# Recognizing a strand edge and its charged surroundings

An exposed β-strand offers backbone hydrogen bonds to almost any partner that can line up with it, so selective recognition depends on the side chains around it. On this methyltransferase domain-containing protein from Paenibacillus, those include tryptophans, isoleucines and charged residues of both signs. A binder has to cover the nonpolar surface while leaving polar groups with either water or a suitable partner.

Target sequence: MNHFGEARKQETEYHEVFYRETELFTPGTWLAKPVKTVMNLLQDFTQGEPIHVLDLGCGVGRNSIPIAQVVKPAGGSVVCVDLLPIATQKLEQYANQYEVQSVIQPVVADVEHYEIAQHAYDYIVACSCLEHVSNLAAFQAVVKRMIRGTREQGINCILINTEVVEYDMELDEQRPGVIELPLKTDETIHLLKELYRDWDIRIVRVIPQCIAEKKNGRAIEFRGNWLTFAAQQRISHSEDNQL

Starting minibinder, 94 residues: MKKKRKRIKIKIKRDGVYLTVYAYKDDDGELQVEVYSNIRIDAAEVFLDIADDFLDGDPDDVLDILDDLLDEDEDEDDIEIYIDDDNFYIRIYR

A model of the two together, with the target as the first chain:
């Protein structure tokens, strides 16, 4: 099994167990609350208008469910894409529980191959998602589909763990992190700035994080740089020129 | 005489979440923030969310506030901030 296959297997196994054993919004877990930056950017959209959102790598809906609660009153929508059937099955259950099933559309798909309809979304979120594609070319292809899928003045929010490594505390050894696409922080920022060069860059934030965990019964530290990138599409001036 | 480096350390213990955050200026004068946690995936965002609740700002402003506090000239004092379920307090070390 190559690096991608091994990393995909380990990430899948972790998430399947975690989703099975942990209820959405449980305090003390990473499912406890939606991502603050994701929810703050949602506030930039006009109240009372339908907001159409795409949540790539949605998991069990820790962002999708709160987003759906915000967009439901005005008739918005949230398309929720995740690779794992258990994630979208749980998402459907939570959507019913939180009474947002009418605006939630779960999709089981690999984001690397997911087609995004052109100019369909006001807001596209990829949280802990794009570092799980197979290579940098796939990363770029997904981002380009996100760009084409975004409506005028729409926002893309990308949150990625970069520079990922593992430190085994019992063996006192550092090793490459188990991640499908090992990303370097500065190269990723440069690439995103190039892809979004015609947009207004709203956020470029890097925060190193070190997370103590147990893996296969061993104490480890999961280390990485949490990169948050957000960009907003500009108003098209070609419509003005046509008049 | 010791070389001085002002540092802000934030310790958070809430609802089973443990965060230790260090903020400081690097040799180029740029703000650096490092998050240590028991929360997998987005510990940095969890920090920003909790800090927003206690600093009466939004997440984007949290980093600006830390940057401003670290820009206070010649202050040798380290700042430690403690946040738990019921308390918020500051200790200053000289």
């Amino acid at each position: 099994m190559n690096h991608f296959g091994e990393a995909r297997k380990q990430e899948t196994e972790y998430h399947e167990v975690f989703y099975r054993e942990t209820e959405l919004f449980t305090p003390g877990t990473w499912l406890a609350k939606p991502v603050k930056t994701v929810m703050n950017l949602l506030q930039d959209f006009t109240q009372g208008e339908p907001i159409h959102v795409l949540d790539l790598g949605c998991g069990v809906g820790r962002n999708s469910i709160p987003i759906a609660q915000v967009v439901k009153p005005a008739g918005g929508s949230v398309v929720c894409v995740d690779l794992l059937p258990i994630a979208t099955q749980k998402l459907e259950q939570y959507a019913n529980q939180y009474e947002v099933q009418s605006v939630i559309q779960p999709v089981v798909a690999d984001v690397e191959h997911y087609e995004i309809a052109q100019h369909a979304y006001d807001y596209i979120v990829a949280c802990s998602c794009l570092e799980h594609v197979s290579n940098l070319a796939a990363f770029q292809a997904v981002v380009k589909r996100m760009i084409r899928g975004t409506r005028e003045q729409g926002i893309n929010c990308i949150l990625i763990n970069t520079e990922v490594v593992e430190y085994d505390m019992e063996l006192d050894e550092q090793r490459p992190g188990v991640i499908e696409l090992p990303l370097k922080t500065d190269e990723t920022i440069h690439l995103l700035k190039e892809l979004y060069r015609d947009w207004d860059i709203r956020i470029v934030r890097v925060i190193p994080q070190c997370i103590a965990e147990k893996k296969n019964g061993r104490a480890i530290e999961f280390r990485g740089n949490w990169l948050t990138f957000a960009a907003q599409q500009r108003i098209s001036h070609s419509e003005d020129n046509q008049l | 005489m010791k070389k001085k480096r002002k540092r802000i350390k934030i310790k958070i213990k809430r609802d089973g979440v443990y965060l230790t955050v260090y903020a400081y200026k690097d040799d180029d004068g740029e703000l650096q923030v490092e998050v240590y946690s028991n929360i997998r995936i987005d510990a940095a965002e969890v920090f920003l969310d909790i800090a927003d609740d206690f600093l009466d700002g939004d997440p984007d402003d949290v980093l600006d506030i830390l940057d401003d506090l670290l820009d206070e000239d010649e202050d040798e004092d380290d700042i430690e901030i403690y946040i738990d379920d019921d308390n918020f307090y500051i200790r200053i070390y000289r």

All structures and changes in binding described here are computational predictions, unconfirmed by measurement.

The binder's third strand pairs with the target's backbone at Pro208, Cys210 and Ala212. The following loop lies against target Thr29 and Trp30, and the first helix covers target Ile207 and Trp226. Each design is made from the best one so far, the incumbent, and compared with it.

## The paired strand and the periphery

S37D changes binder Ser37, whose backbone hydrogen-bonds to target Cys210 and Ala212. Predicted binding is far weaker, and the mutation is dropped. The model cannot place this binder reliably, so no new contacts can be read. A plausible cause is that aspartate, a poor strand former, brings a charge that is costly to desolvate where the backbones meet.

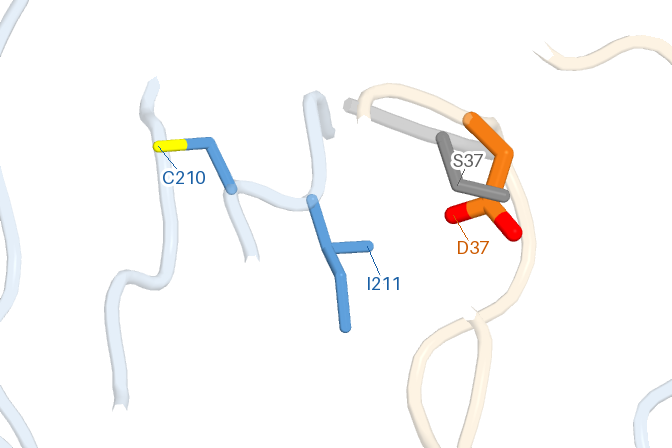
S37D beside target Cys210 and Ile211, with the old side chain gray, the new one orange and target residues blue. These views use one predicted model apiece and draw its polar contacts as dashes; a bond that most other predictions lack is treated as absent in the text.

D77L replaces a binder loop aspartate that has no lasting contact with the target. The design comes out behind in the prediction and is set aside. Leu77 finds no partner either, while packing shifts elsewhere, with binder Val35 losing target Ile207 and Gln209. An indirect effect is possible, but the contacts give no clear cause.

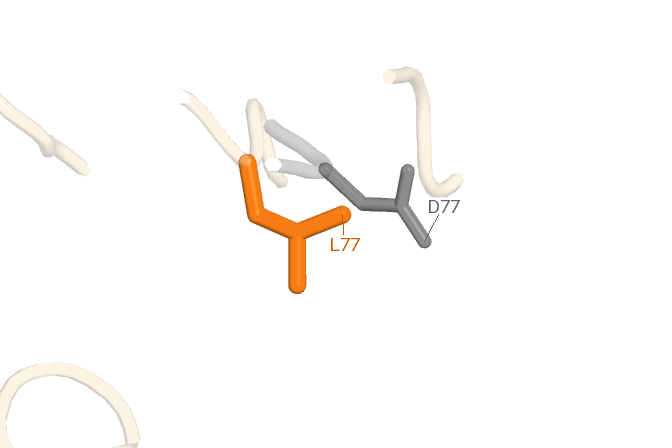
D77L, with no target residue near enough to draw.

In the binder's second helix, D60E lengthens an acid that forms a salt bridge with target Arg205. Predicted affinity is about the same, and the incumbent stays. Glu60 keeps the bridge, suggesting that the flexible arginine accommodates either length.

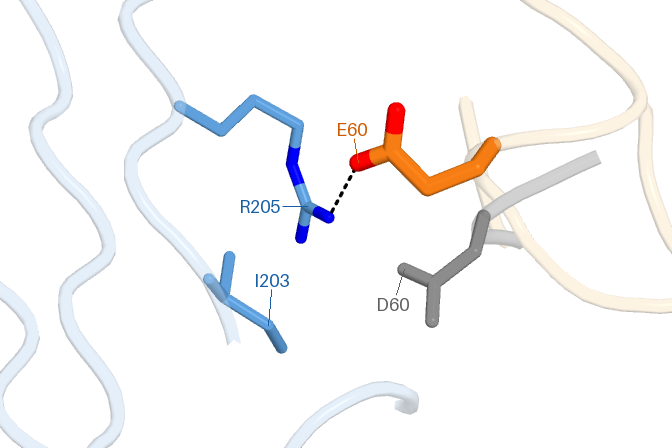
D60E with target Ile203 and Arg205.

## The central loop and first helix

R40I replaces binder Arg40, which packs against target Tyr14 and forms salt bridges with target Glu11 and Glu213. Predicted affinity falls, so arginine is retained. Ile40 still meets Tyr14 and adds target Ile211, but the extra nonpolar contact apparently cannot repay the lost charge pairing.

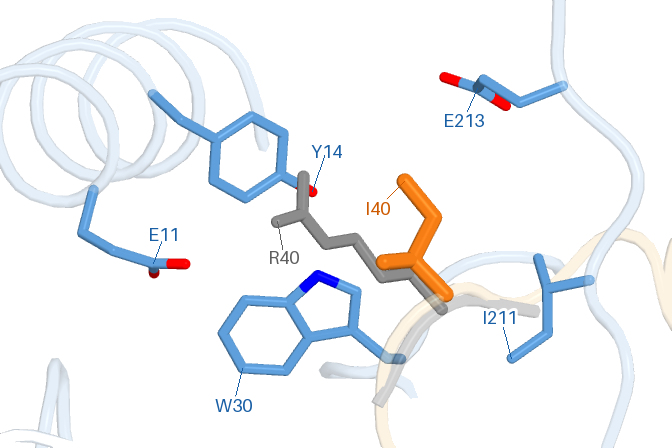
R40I among target Glu11, Tyr14, Trp30, Ile211 and Glu213.

A44P+D52S+D58T alters the first helix and a later loop. Binder Ala44 rests on target Ile207 and Trp226, with a backbone hydrogen bond to target Gln209. Binder Asp52 pairs with target Lys36, and binder Asp58 grazes target Asn40. The result is a predicted gain, and this design becomes the incumbent.

Pro44 gives up the hydrogen bond but packs against target Ile207, Gln209 and Trp226. Ser52 only brushes Lys36, which now pairs with binder Asp53, and Thr58 remains marginal. Elsewhere, binder Glu45 gains a hydrogen bond to target Trp226, while binder Asp15 loses its bond to target Gly28. Proline often suits a helix's first turn and may steady this one, but no mutation here can be credited separately.

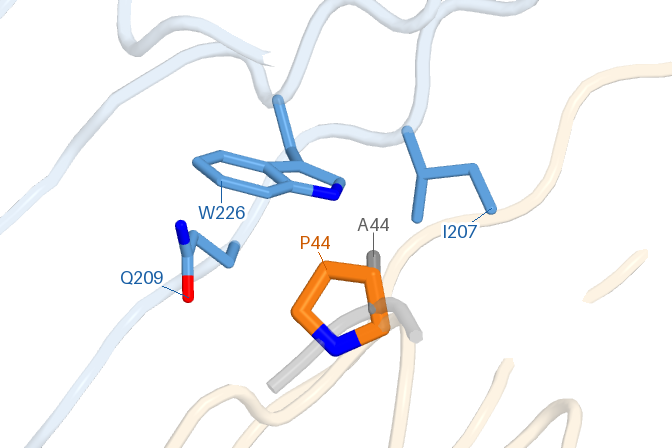
A44P against target Ile207, Gln209 and Trp226.

I41V trims a binder loop residue that, in the incumbent, lies against target Thr29 and Trp30. Predicted binding is stronger, and the mutation is carried forward. Val41 keeps only the Thr29 contact. The smaller side chain may let the loop settle more easily, although the contacts alone do not explain the gain.

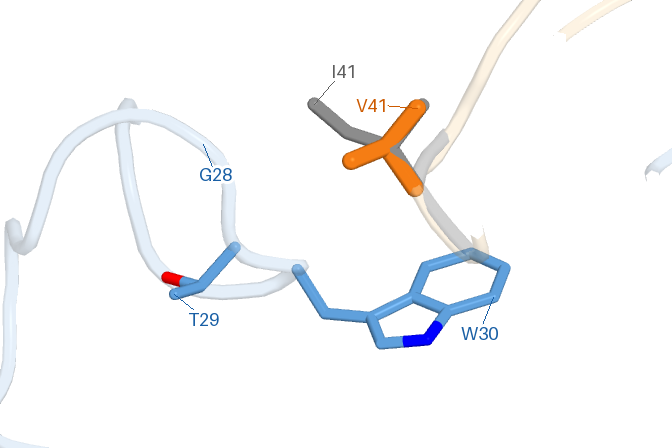
I41V beside target Gly28, Thr29 and Trp30.

S52E puts an acid back at binder position 52, where serine scarcely reaches target Lys36. The predicted loss is large, and serine stays. Glu52 packs against Lys36 and forms a salt bridge with it, but other contacts rearrange: binder Val41 leaves target Thr29, binder Glu45 loses its hydrogen bond to target Trp226, and the binder's backbone gains bonds to target Gln209. With binder Asp49 and Asp53 already serving Lys36, another acid may crowd like charges and shift the helix. That would fit the earlier gain on a design lacking Asp52.

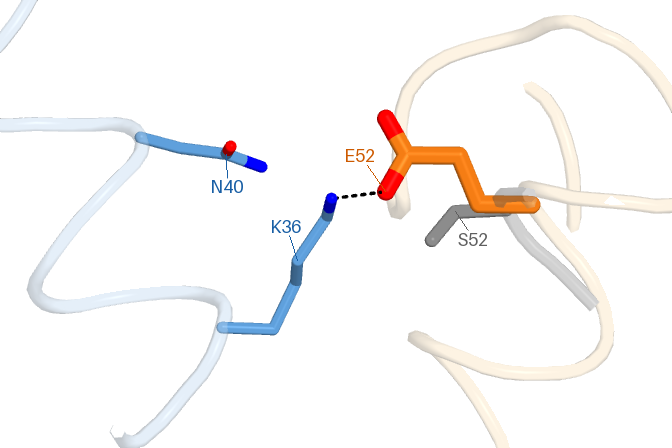
S52E with target Lys36 and Asn40.

I39K changes a binder loop isoleucine that makes only glancing contact with target Gly28, Ile211 and Ala212. Predicted affinity rises, giving a new incumbent. Lys39 hydrogen-bonds to the backbone of Gly28, and binder Val17 now rests against that glycine too. A long hydrogen-bond donor probably suits this exposed backbone better than a poorly buried hydrocarbon does.

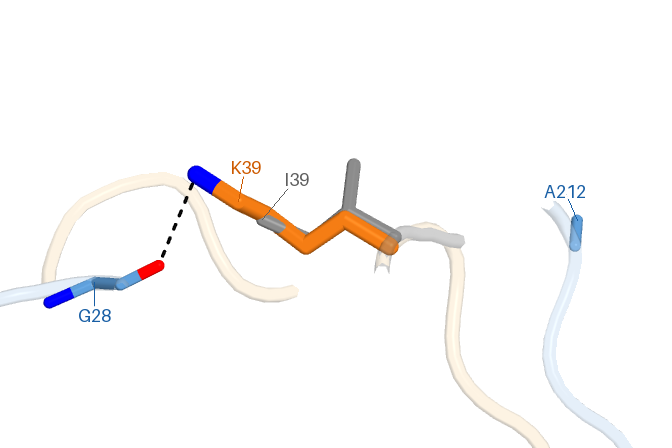
I39K near target Gly28 and Ala212.

## The sheet and second helix

D60E is now made in this incumbent, where binder Asp60 still pairs with target Arg205. The mutation is predicted to be tolerated, with no real advantage, and is not adopted. The salt bridge again survives, so charge seems to matter more than reach.

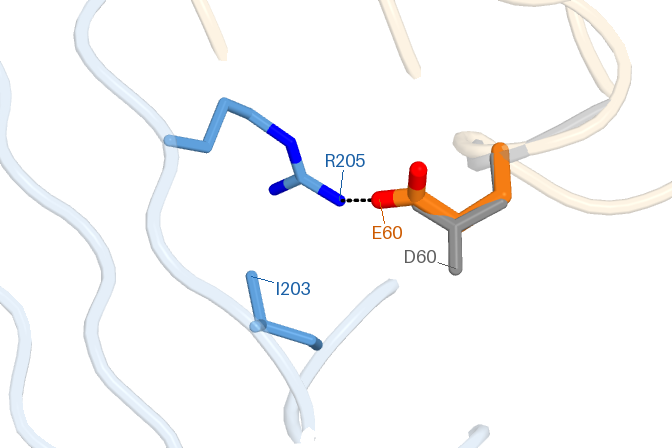
D60E beside target Ile203 and Arg205.

I83V shortens a residue of the binder's fourth strand that has no persistent target contact. Predicted binding is essentially unchanged, and isoleucine remains. Val83 also stays out of the interface, which probably explains the indifference.

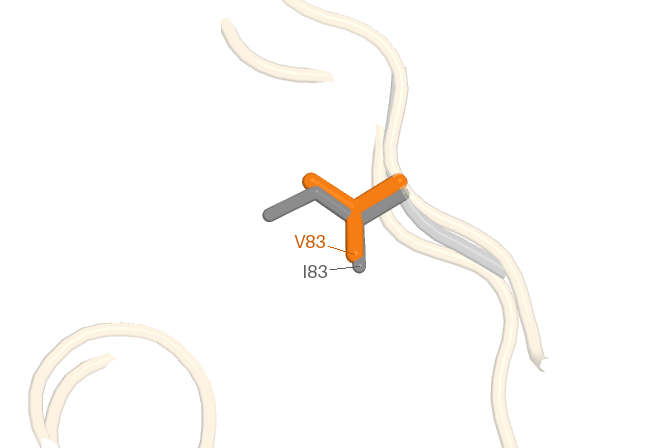
I83V, with no target residue within drawing range.

S37A removes the hydroxyl from binder Ser37, the backbone partner of target Cys210 and Ala212. The design comes out level in the prediction and is not kept. Ala37 preserves the pairing. The hydroxyl thus appears dispensable, and the predicted damage from aspartate more likely reflects what that residue introduces.

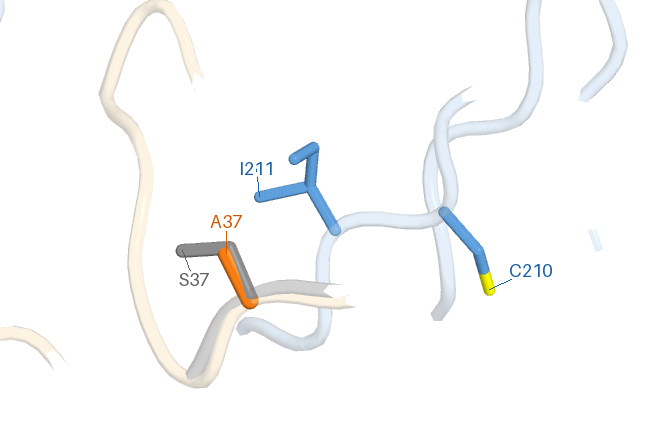
S37A beside target Cys210 and Ile211.

On the same binder strand, E34T replaces a glutamate that leans on target Pro208. Predicted affinity holds steady, leaving the incumbent in place. Thr34 makes the same contact, which evidently needs no charge.

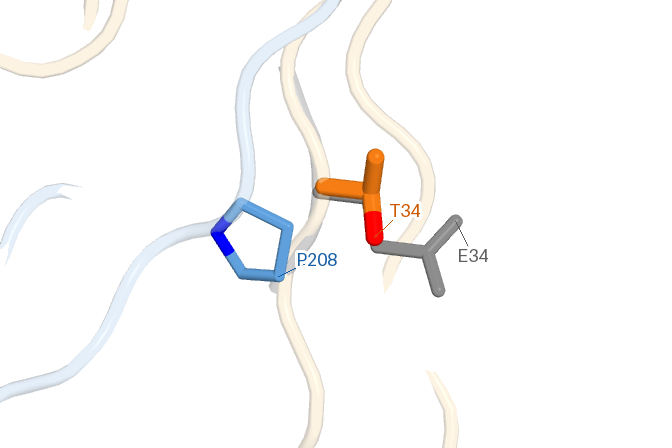
E34T against target Pro208.

P59Y exchanges a proline in the binder's second helix, seated against target Lys36, for tyrosine. The mutation is predicted to be severely damaging and is discarded. Tyr59 touches both Lys36 and target Arg205, and binder Ser52 gains a hydrogen bond to Lys36, but binder Lys39 loses its bond to target Gly28. The bulky ring may displace the binder, or the helix may depend on proline's constraint.

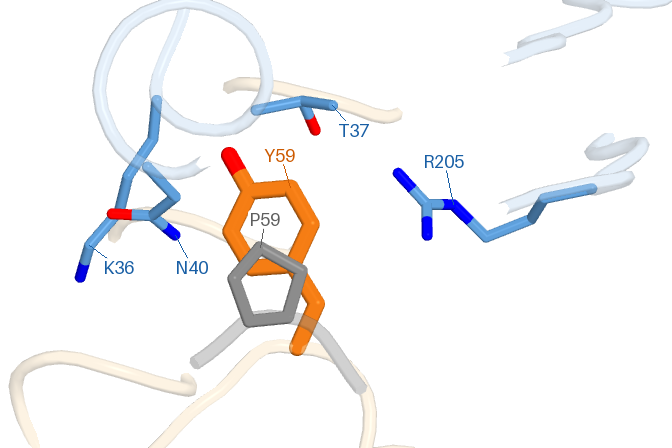
P59Y among target Lys36, Thr37, Asn40 and Arg205.

R14E+S37A+D60E reverses the charge of binder Arg14, which has no stable target contact, and also changes the serine paired with target Cys210 and Ala212 and the aspartate paired with target Arg205. There is no clear predicted gain or loss, so the incumbent stands. Glu14 finds no steady partner, while Ala37 and Glu60 preserve the existing interactions, consistent with their neutrality when made singly.

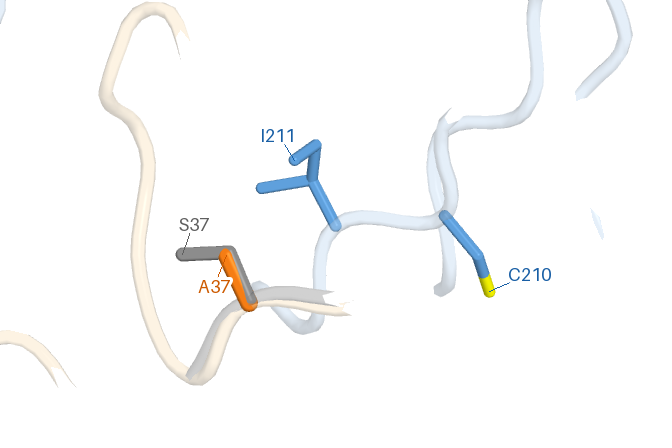
S37A from the combined design, with target Cys210 and Ile211.

D60E+I83V+F88I changes the acid facing target Arg205 together with binder Ile83 and Phe88, strand residues outside the interface. Predicted binding stays about the same, and these mutations are not taken up. Glu60 holds the bridge, and Val83 and Ile88 remain uninvolved. Binder Leu48 loses its packing against Arg205, apparently at little net cost.

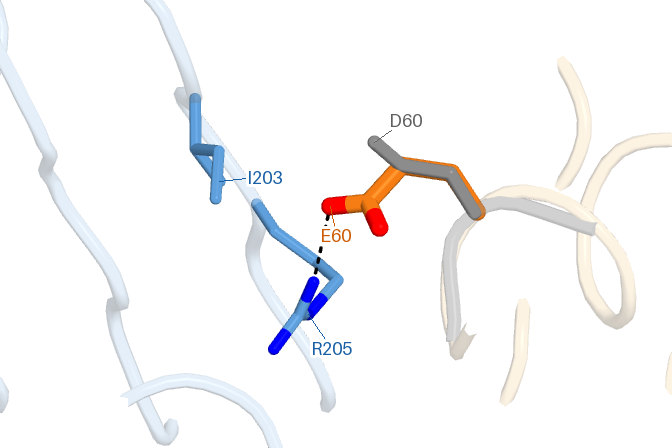
D60E from the combined design, with target Ile203 and Arg205.

## The assembled interface

The best design carries I39K+I41V+A44P+D52S+D58T. Its predicted binding is far stronger than that of the starting design, and its interface is modelled with confidence.

Final sequence: MKKKRKRIKIKIKRDGVYLTVYAYKDDDGELQVEVYSNKRVDAPEVFLDIASDFLDGTPDDVLDILDDLLDEDEDEDDIEIYIDDDNFYIRIYR

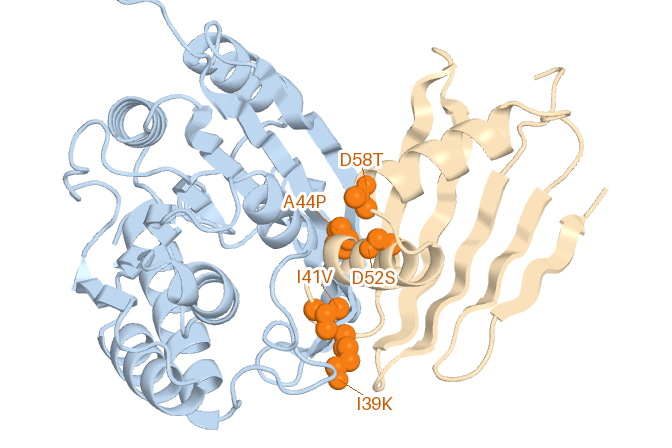
The final complex, with the target pale blue, the binder pale orange and side chains that differ from the start as orange spheres.

The predictions favor a binder strand whose residues 35 and 37 pair with the target's backbone, with a small, neutral serine or alanine at 37. In the following loop they favor Lys39 as a donor to target Gly28, Arg40 against target Tyr14 and Glu213, and a compact Val41 at target Thr29.

In the favored helices, binder Pro44, Glu45 and Leu48 cover the target's Ile207 and Trp226 patch, although proline is supported only in combination with Ser52 and Thr58. Binder acids at 42, 49, 53 and 60 meet the target's Arg62, Lys33, Lys36 and Arg205, and either acid serves at 60.

The binder residues to avoid are aspartate at 37, glutamate at 52 and tyrosine at 59, and less severely isoleucine at 40 and leucine at 77. At this site, an added contact need not raise predicted affinity, particularly when it comes with the loss of others across the interface.